Reading a nanobody interface on a PadR family regulator

The target is a PadR family transcriptional regulator from Actinomycetes, or possibly one domain of it. The site combines a loop and its neighbouring helices with a pair of strands.

Target sequence: MIAAEGSGGGDRQAQLLRGVLDMCLLALLDHEPAHGYELVRRLDAAGLAGVGYGTVYPLLTRLRRLGLVTDAVQESPSGPPRKVYALSTEGSRRLAAWKQQWRTFADTVDAAITDAPTTGR

Starting binder, a 113-residue nanobody: DVQLQASGGGSVQAGGSLRLSCVASQNISSFSSLGWYRQVPGSQRERVALIYGDSIFYAGSVEGRFTISRDNAKNSIYLQMNNLKPEDSAVYYCRAYRTTPYWGQGTQVTVSS

The two are predicted to dock like this:
């Protein structure tokens, strides 16, 4: 529960991540397709640790339903079939828009929290 | 060091066909994905077609018209482009990915109406 993790004011990172995890998944898939397990590994490697497959899988399912990712089933010689996810054309367009929106938002927040001189003169 | 040499571009009228080829300097079996991308000046590079393991992905705008394939014995990747449209005009780049992307130099495709 995000609120429980951040309720003491110390779990802000979990709250921020909830707001951007979909963008991060699309960005990882823009780089290279992946099985869901590989996306968890890539998130950890990027410093977004603590996101397990139990969080990633429902989000991938929603992104697929929204048409932002596509999937293909790969047969496994010794186990159940696995899904490979890839960014769709609409997903790529949406990612570009979300990245621009994020850039603007982040710059605005930085300006607001920085003790910068008034620039009116 | 991985080198990719793309060829097969050219000028064609709408409705025409072209076949792009890309030859790799290393065994293409060693890459996790092999693909074709395209770029119009001033725009972002767009993924057109990608082989990842046994899975193939196409951009929606080219599905049914373009076919990606590979020949491991010739270390080559191909893009067969049929029913070409003016909006398909771009520089086409092959890519091979192994922990990092490796790119060809590109080949120009120009489709006139």
């Amino acid at each position: 529960m995000i609120a429980a993790e951040g309720s003491g004011g110390g779990d802000r990172q979990a709250q921020l991540l909830r707001g951007v995890l979909d963008m991060c998944l699309l960005a990882l898939l823009d780089h290279e397709p992946a099985h869901g397990y590989e996306l968890v590994r890539r998130l950890d490697a990027a410093g977004l640790a603590g996101v397990g497959y139990g969080t990633v899988y429902p989000l991938l399912t929603r992104l697929r339903r929204l048409g932002l990712v596509t999937d293909a089933v790969q047969e496994s010689p010794s186990g159940p079939p696995r899904k490979v996810y890839a960014l769709s054309t609409e997903g790529s367009r949406r990612l570009a828009a979300w990245k621009q929106q994020w850039r603007t938002f982040a710059d605005t927040v930085d300006a607001a929290i920085t003790d910068a001189p008034t620039t009116g003169r | 060091d991985v080198q990719l040499q793309a060829s097969g571009g050219g000028s064609v009228q709408a409705g025409g066909s072209l076949r792009l080829s890309c030859v790799a300097s290393q065994n293409i079996s060693s890459f996790s994905s092999l693909g074709w991308y395209r770029q119009v000046p001033g725009s972002q590079r767009e993924r057109v077609a990608l082989i990842y393991g046994d899975s193939i992905f196409y951009a929606g705008s080219v599905e049914g018209r373009f076919t990606i394939s590979r020949d491991n014995a010739k270390n080559s990747i191909y893009l067969q482009m049929n029913n070409l449209k003016p909006e398909d005009s771009a520089v086409y780049y092959c890519r091979a990915y192994r922990t990092t992307p490796y790119w060809g130099q590109g080949t120009q495709v120009t489709v006139s109406s």

Numbering runs sequentially along each chain and follows no antibody scheme. Every structure here, and every gain, loss or tie, is a computed estimate rather than a measurement.

The target's loop presents H31, E32 and P33, while its strands offer A72, Q74, V84 and A86. The binder meets the loop with S32 and S33 of CDR1 and R95 and Y97 of CDR3. Its CDR2 residues L50, Y52, S55 and F57 span loop and strands. Each mutant is made from the running best, initially the starting design, and compared with it. Replacements always refer to the binder.

Problem: What happens when Y52R in CDR2 is combined with R95T in CDR3?

Solution: The mutant is far inferior by the score. Y52 lies against the target's E32, P33 and V84 and makes a backbone hydrogen bond with Q74. R95 forms a salt bridge with target E32 and hydrogen-bonds to the H31 backbone. The mutant has no reliable modelled placement, and either replacement could be responsible.

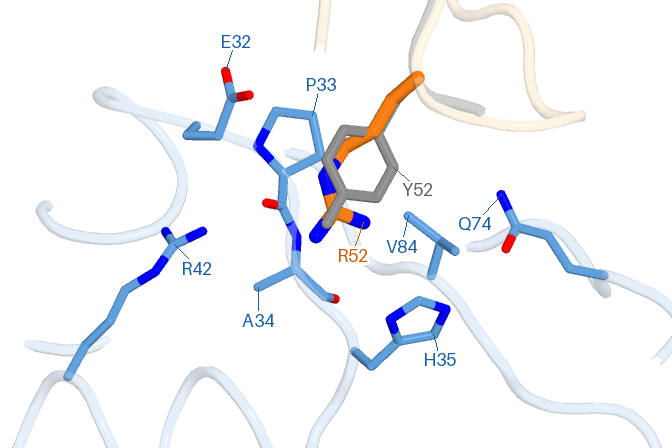
Y52R, laid onto the earlier design's pose near target E32, P33 and V84, with the old side chain gray, the new one orange and target residues blue. These views use one predicted model apiece and draw its polar contacts as dashes; the text follows the consensus of the predictions, so the two can differ.

Problem: How does S32A in CDR1 fare?

Solution: It is computed to be highly unfavorable. The serine hydrogen-bonds to the target's E32, and with alanine the complex becomes uncertain. Only a hydroxyl is removed, which suggests that this bond matters.

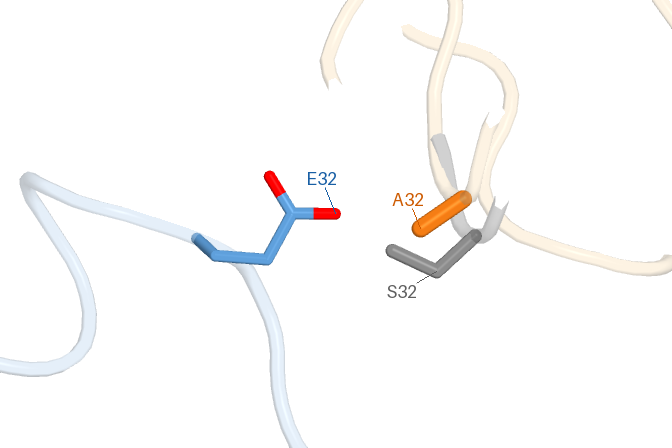
S32A beside target E32.

Problem: What does L50N do in CDR2?

Solution: The mutant is expected to be a much weaker binder. Leucine rests on the target's P33, whereas asparagine yields no dependable pose. A polar amide may cover the proline ring less well, a loss this design seems unable to absorb.

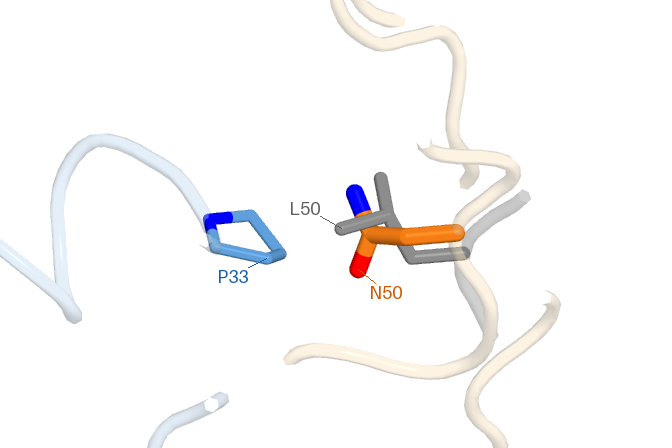
L50N next to target P33.

Problem: What follows from S55N, also in CDR2?

Solution: This mutant is inferior by the score. Serine hydrogen-bonds to the target's Q74. Asparagine could do so in principle, yet the model cannot place the binder with confidence, so bonding ability alone appears insufficient.

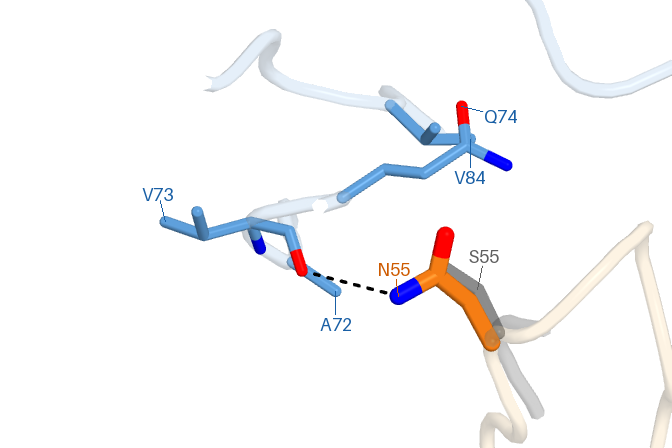
S55N near target A72, V73, Q74 and V84.

Problem: And how does S55H compare?

Solution: It is computed to be unfavorable too. No trustworthy arrangement replaces the serine's bond to target Q74. Histidine, like asparagine, branches farther from the backbone into a flat polar group, which may fit poorly against this strand.

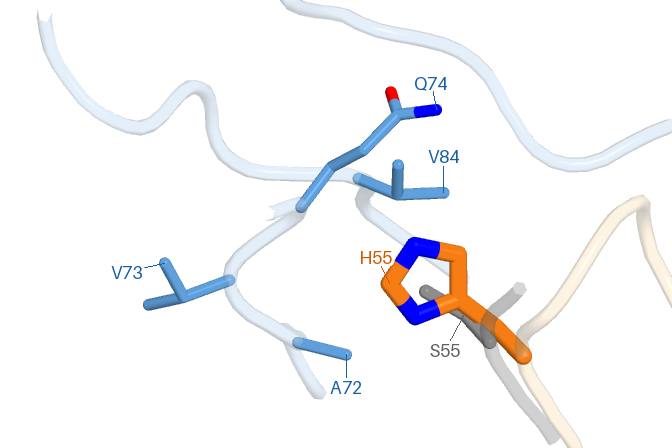
S55H with target Q74 and nearby A72, V73 and V84.

Problem: What is the effect of I56L in CDR2?

Solution: The score is essentially unchanged. Neither isoleucine nor leucine keeps a steady contact with the target, so exchanging these similar side chains probably matters little. The running best retains I56.

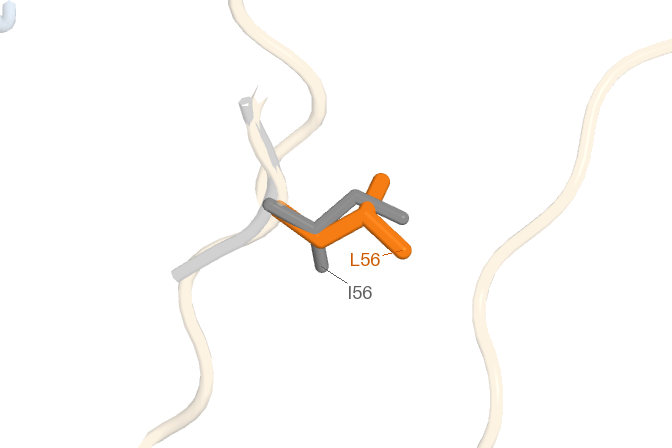
I56L, with no target residue close enough to be drawn.

Problem: What does Y52R do on its own?

Solution: A much weaker binder is expected. The tyrosine's packing on target E32, P33 and V84 gives way to an uncertain pose. Arginine might seem a natural partner for glutamate, but it probably cannot match an aromatic ring over proline and valine. This replacement is damaging even without R95T.

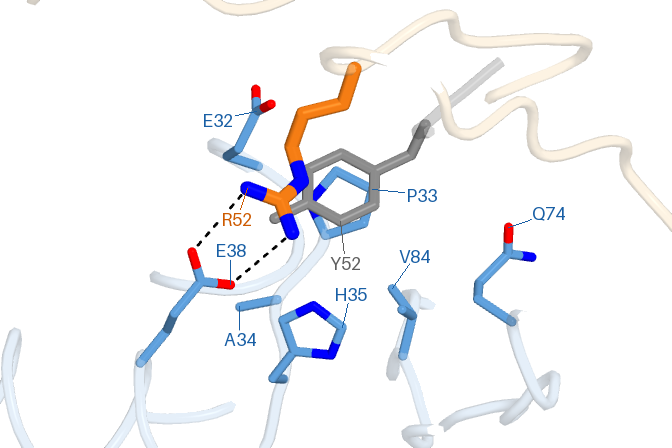
Y52R among target E32, P33, E38, Q74 and V84.

Problem: How does the mutant Y52S perform?

Solution: By the score it is far inferior, and no convincing complex emerges. Serine offers a hydroxyl but lacks the ring that covers target P33 and V84, which again points to the ring as the useful part.

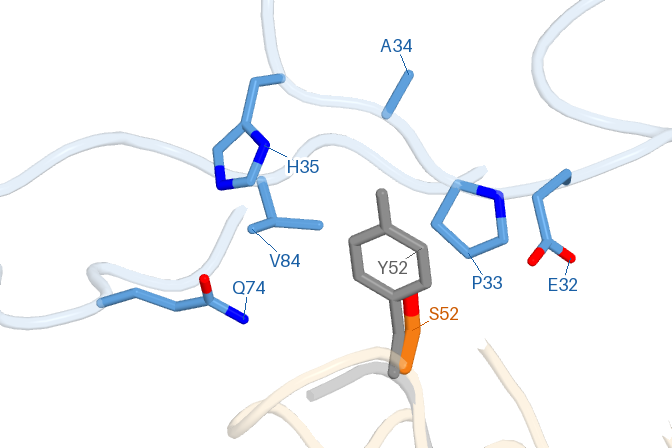
Y52S, laid onto the earlier design's pose near target E32, P33 and V84.

Problem: What comes of S33V in CDR1?

Solution: The replacement is computed to be very unfavorable. S33 hydrogen-bonds to the target's E32, which a valine side chain cannot do, and the binder's placement becomes doubtful. The glutamate seems to need a hydroxyl partner here as well.

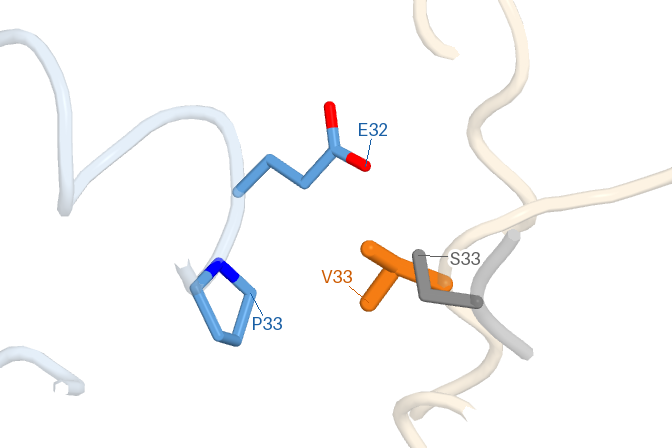
S33V beside target E32 and P33.

Problem: What does T99G in CDR3 bring?

Solution: This mutant is superior by the score and becomes the running best. Neither threonine nor glycine touches the target steadily, but the binder's S33 gains a backbone hydrogen bond with target E32. Glycine's flexibility may let the loops settle differently, though the local contacts do not explain the gain.

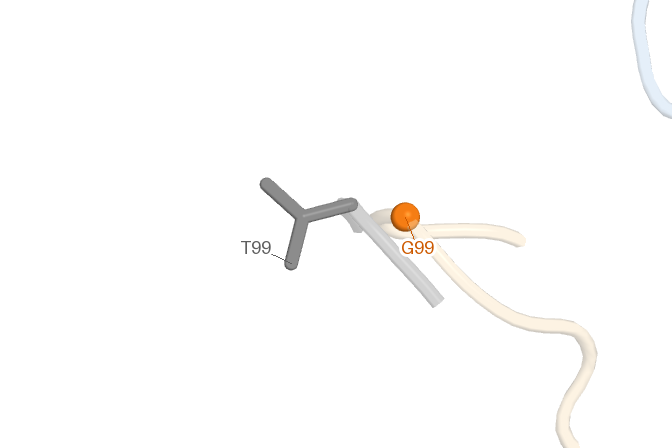
T99G, with no target residue near enough to appear.

Problem: With G99 in place, how does R95A fare?

Solution: It is expected to be a far weaker binder. Alanine can supply neither the salt bridge to target E32 nor the side-chain hydrogen bond to the H31 backbone, and no reliable pose remains. Arginine's reach and donor groups appear important, although this mutant cannot separate the two contacts.

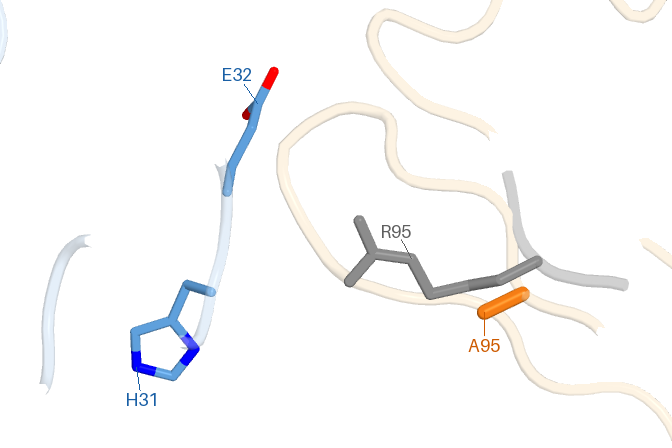
R95A facing target H31 and E32.

Problem: What is the result of F57L in CDR2?

Solution: The mutant is markedly inferior by the score. Phenylalanine lies across the target's D71, A72, V84 and A86, while leucine leaves the docking unresolved. Both are hydrophobic, so the broad, flat ring is probably what suits these strands.

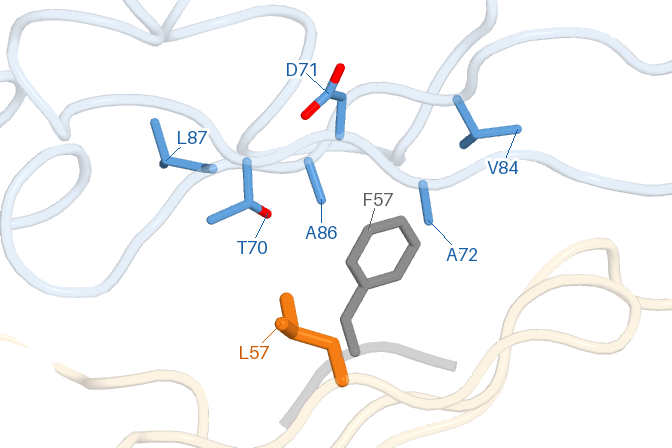
F57L over target D71, A72, V84 and A86.

Problem: How does Y97D in CDR3 turn out?

Solution: It is computed to be strongly unfavorable. Tyrosine leans on the target's H31 and E32, and the aspartate mutant has no credible placement. Losing the ring and bringing a negative charge near the glutamate could both contribute.

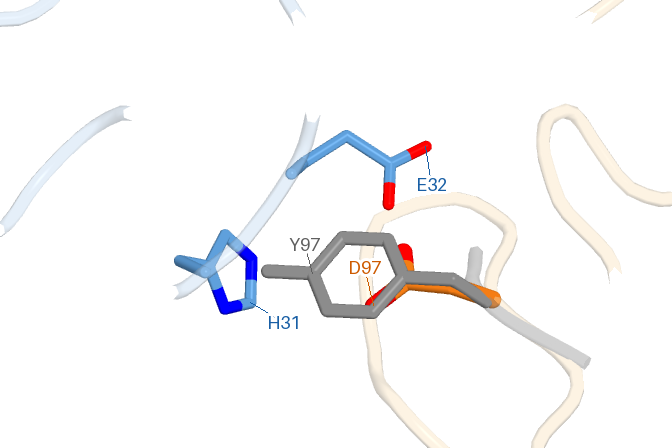
Y97D near target H31 and E32.

Problem: What happens with S33T in CDR1 and D54E in CDR2 together?

Solution: The mutant is expected to be a stronger binder, and both replacements enter the running best. T33 keeps a hydrogen bond to target E32, though not the backbone one. D54 only grazes target Q74, and E54 grazes Q74 and E75. Elsewhere, the binder's F57 gains packing on P33, while Y52 loses its packing on E32 and R95 its salt bridge.

Neither replacement can be credited alone. Still, threonine resembles valine in shape while keeping a hydroxyl, which supports the reading of S33V. The R95 salt bridge is evidently dispensable in this design.

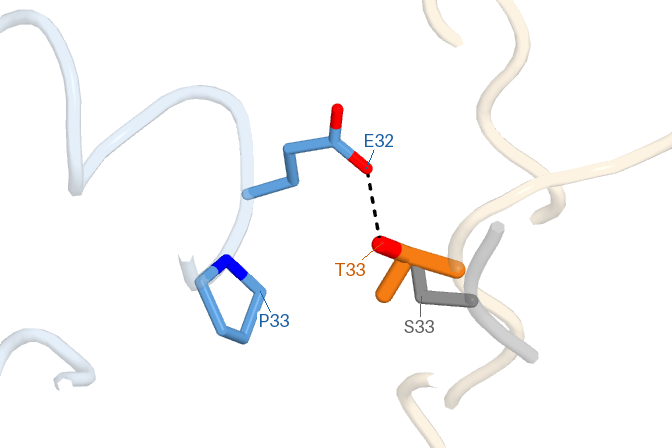
S33T beside target E32 and P33.

Problem: What does L50N do in this new running best?

Solution: This time it is computed to be about neutral, and L50 stays. Asparagine makes only slight contact with target P33, but the binder's T33 now packs on that proline. Together with the added reach of F57, this may make up for the leucine. The same replacement can thus have very different effects in different surroundings.

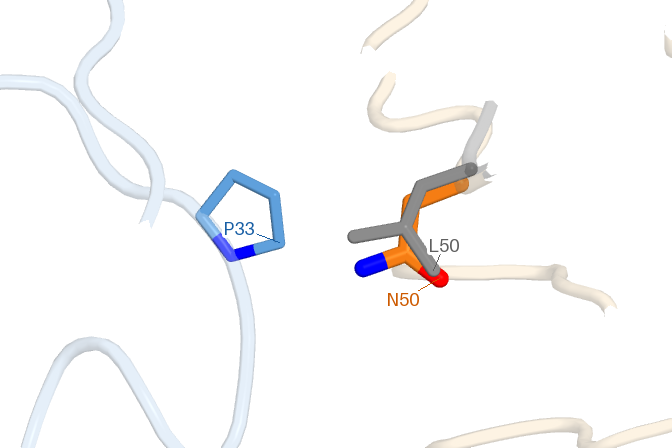
L50N next to target P33.

Problem: How does Y52T compare with the running best?

Solution: It is far inferior by the score. Here Y52 sits on target P33 and V84 and hydrogen-bonds to E38, whereas threonine gives no secure pose. Like serine, it is probably too short to span this surface.

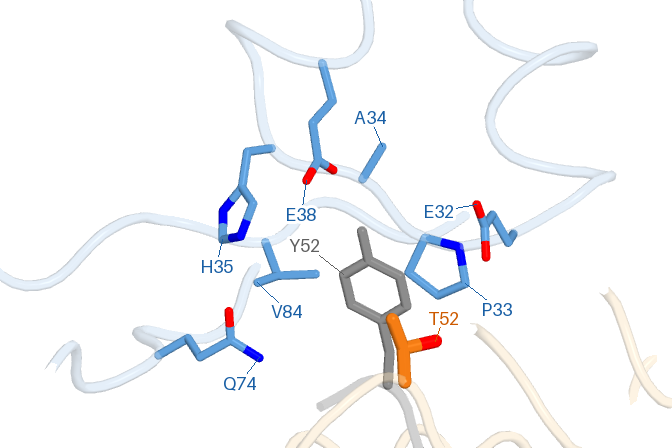
Y52T near target P33, E38 and V84.

Problem: What does F57L do now that T33 and E54 are present?

Solution: Once more, a much weaker binder is expected. The phenylalanine now covers target P33 as well as D71, A72, V84 and A86, and with leucine the pose is again uncertain. The apparent need for this ring holds in both backgrounds.

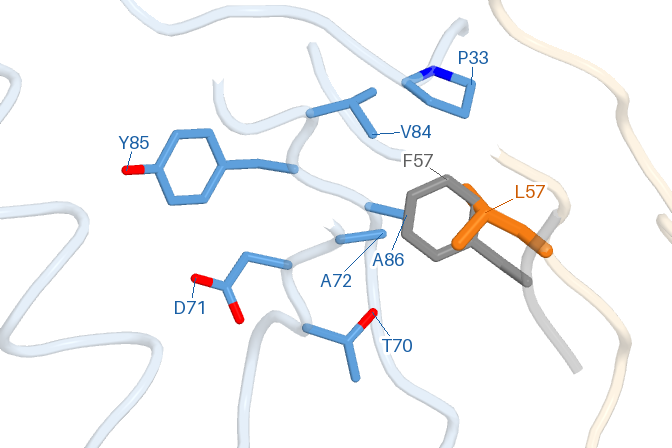
F57L against target P33, D71, A72, V84 and A86.

Problem: What is the effect of S55V?

Solution: It is computed to be favorable, and V55 joins the running best. Serine's hydrogen bond to target Q74 is exchanged for packing against the same residue. Glutamine has a nonpolar stem, which a compact valine may fit better than asparagine or histidine, although those were tried in an earlier background.

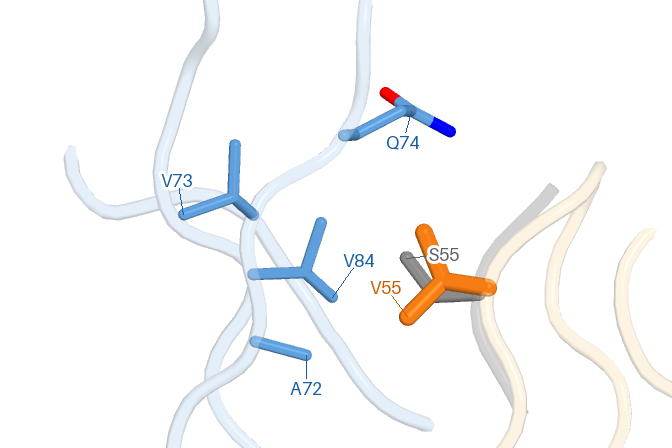
S55V by target Q74, with A72, V73 and V84 nearby.

Problem: How do T33D in CDR1 and Y52K in CDR2 fare together?

Solution: The mutant is far inferior by the score and cannot be placed reliably. T33 both hydrogen-bonds to and packs on target E32, which aspartate would probably repel. Lysine removes the ring that covers target P33 and V84. Both explanations fit the earlier mutants, but their shares are unknown.

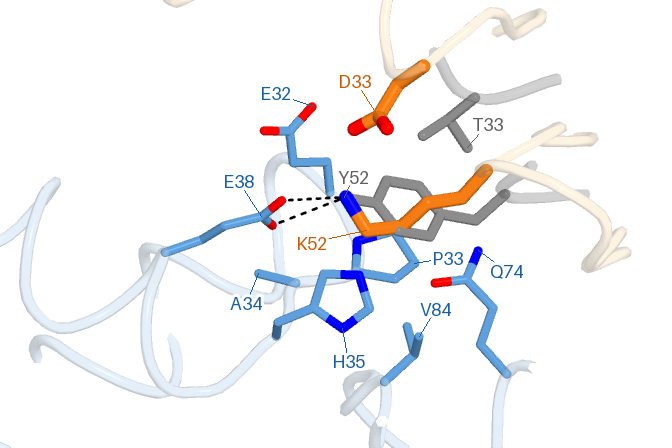
Y52K and T33D near target E32, P33, E38 and V84.

The overall best design carries S33T, D54E, S55V and T99G. It is far superior to the start by the score, and its predicted interface is moderately confident. In it, the unchanged framework residue R47 also packs on the target's L87 and hydrogen-bonds to its backbone.

Final sequence: DVQLQASGGGSVQAGGSLRLSCVASQNISSFSTLGWYRQVPGSQRERVALIYGEVIFYAGSVEGRFTISRDNAKNSIYLQMNNLKPEDSAVYYCRAYRGTPYWGQGTQVTVSS

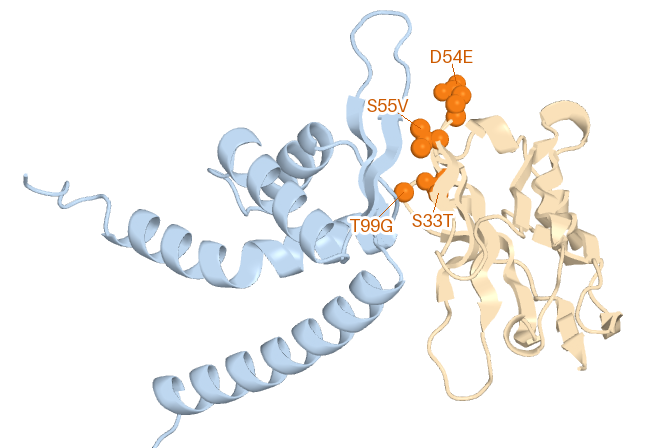
The whole final complex, with the target pale blue, the binder pale orange and side chains that differ from the start as orange spheres.

For the target's H31 and E32, the predictions favor hydroxyls at binder positions 32 and 33, arginine at 95 to reach the H31 backbone, and tyrosine at 97. Over the target's P33, V84 and the adjoining strand surface, they favor the aromatic rings of binder Y52 and F57. Leucine at 50 adds cover for the proline, though it matters less once its neighbours share that work. A compact valine at 55 suits target Q74, and glycine is favored at 99 without a direct contact.

The predictions argue against removing the CDR1 hydroxyls, shortening R95, trading the aromatic rings for smaller or charged side chains, and placing asparagine or histidine at 55. Acidic side chains close to the target's E32 also look best avoided.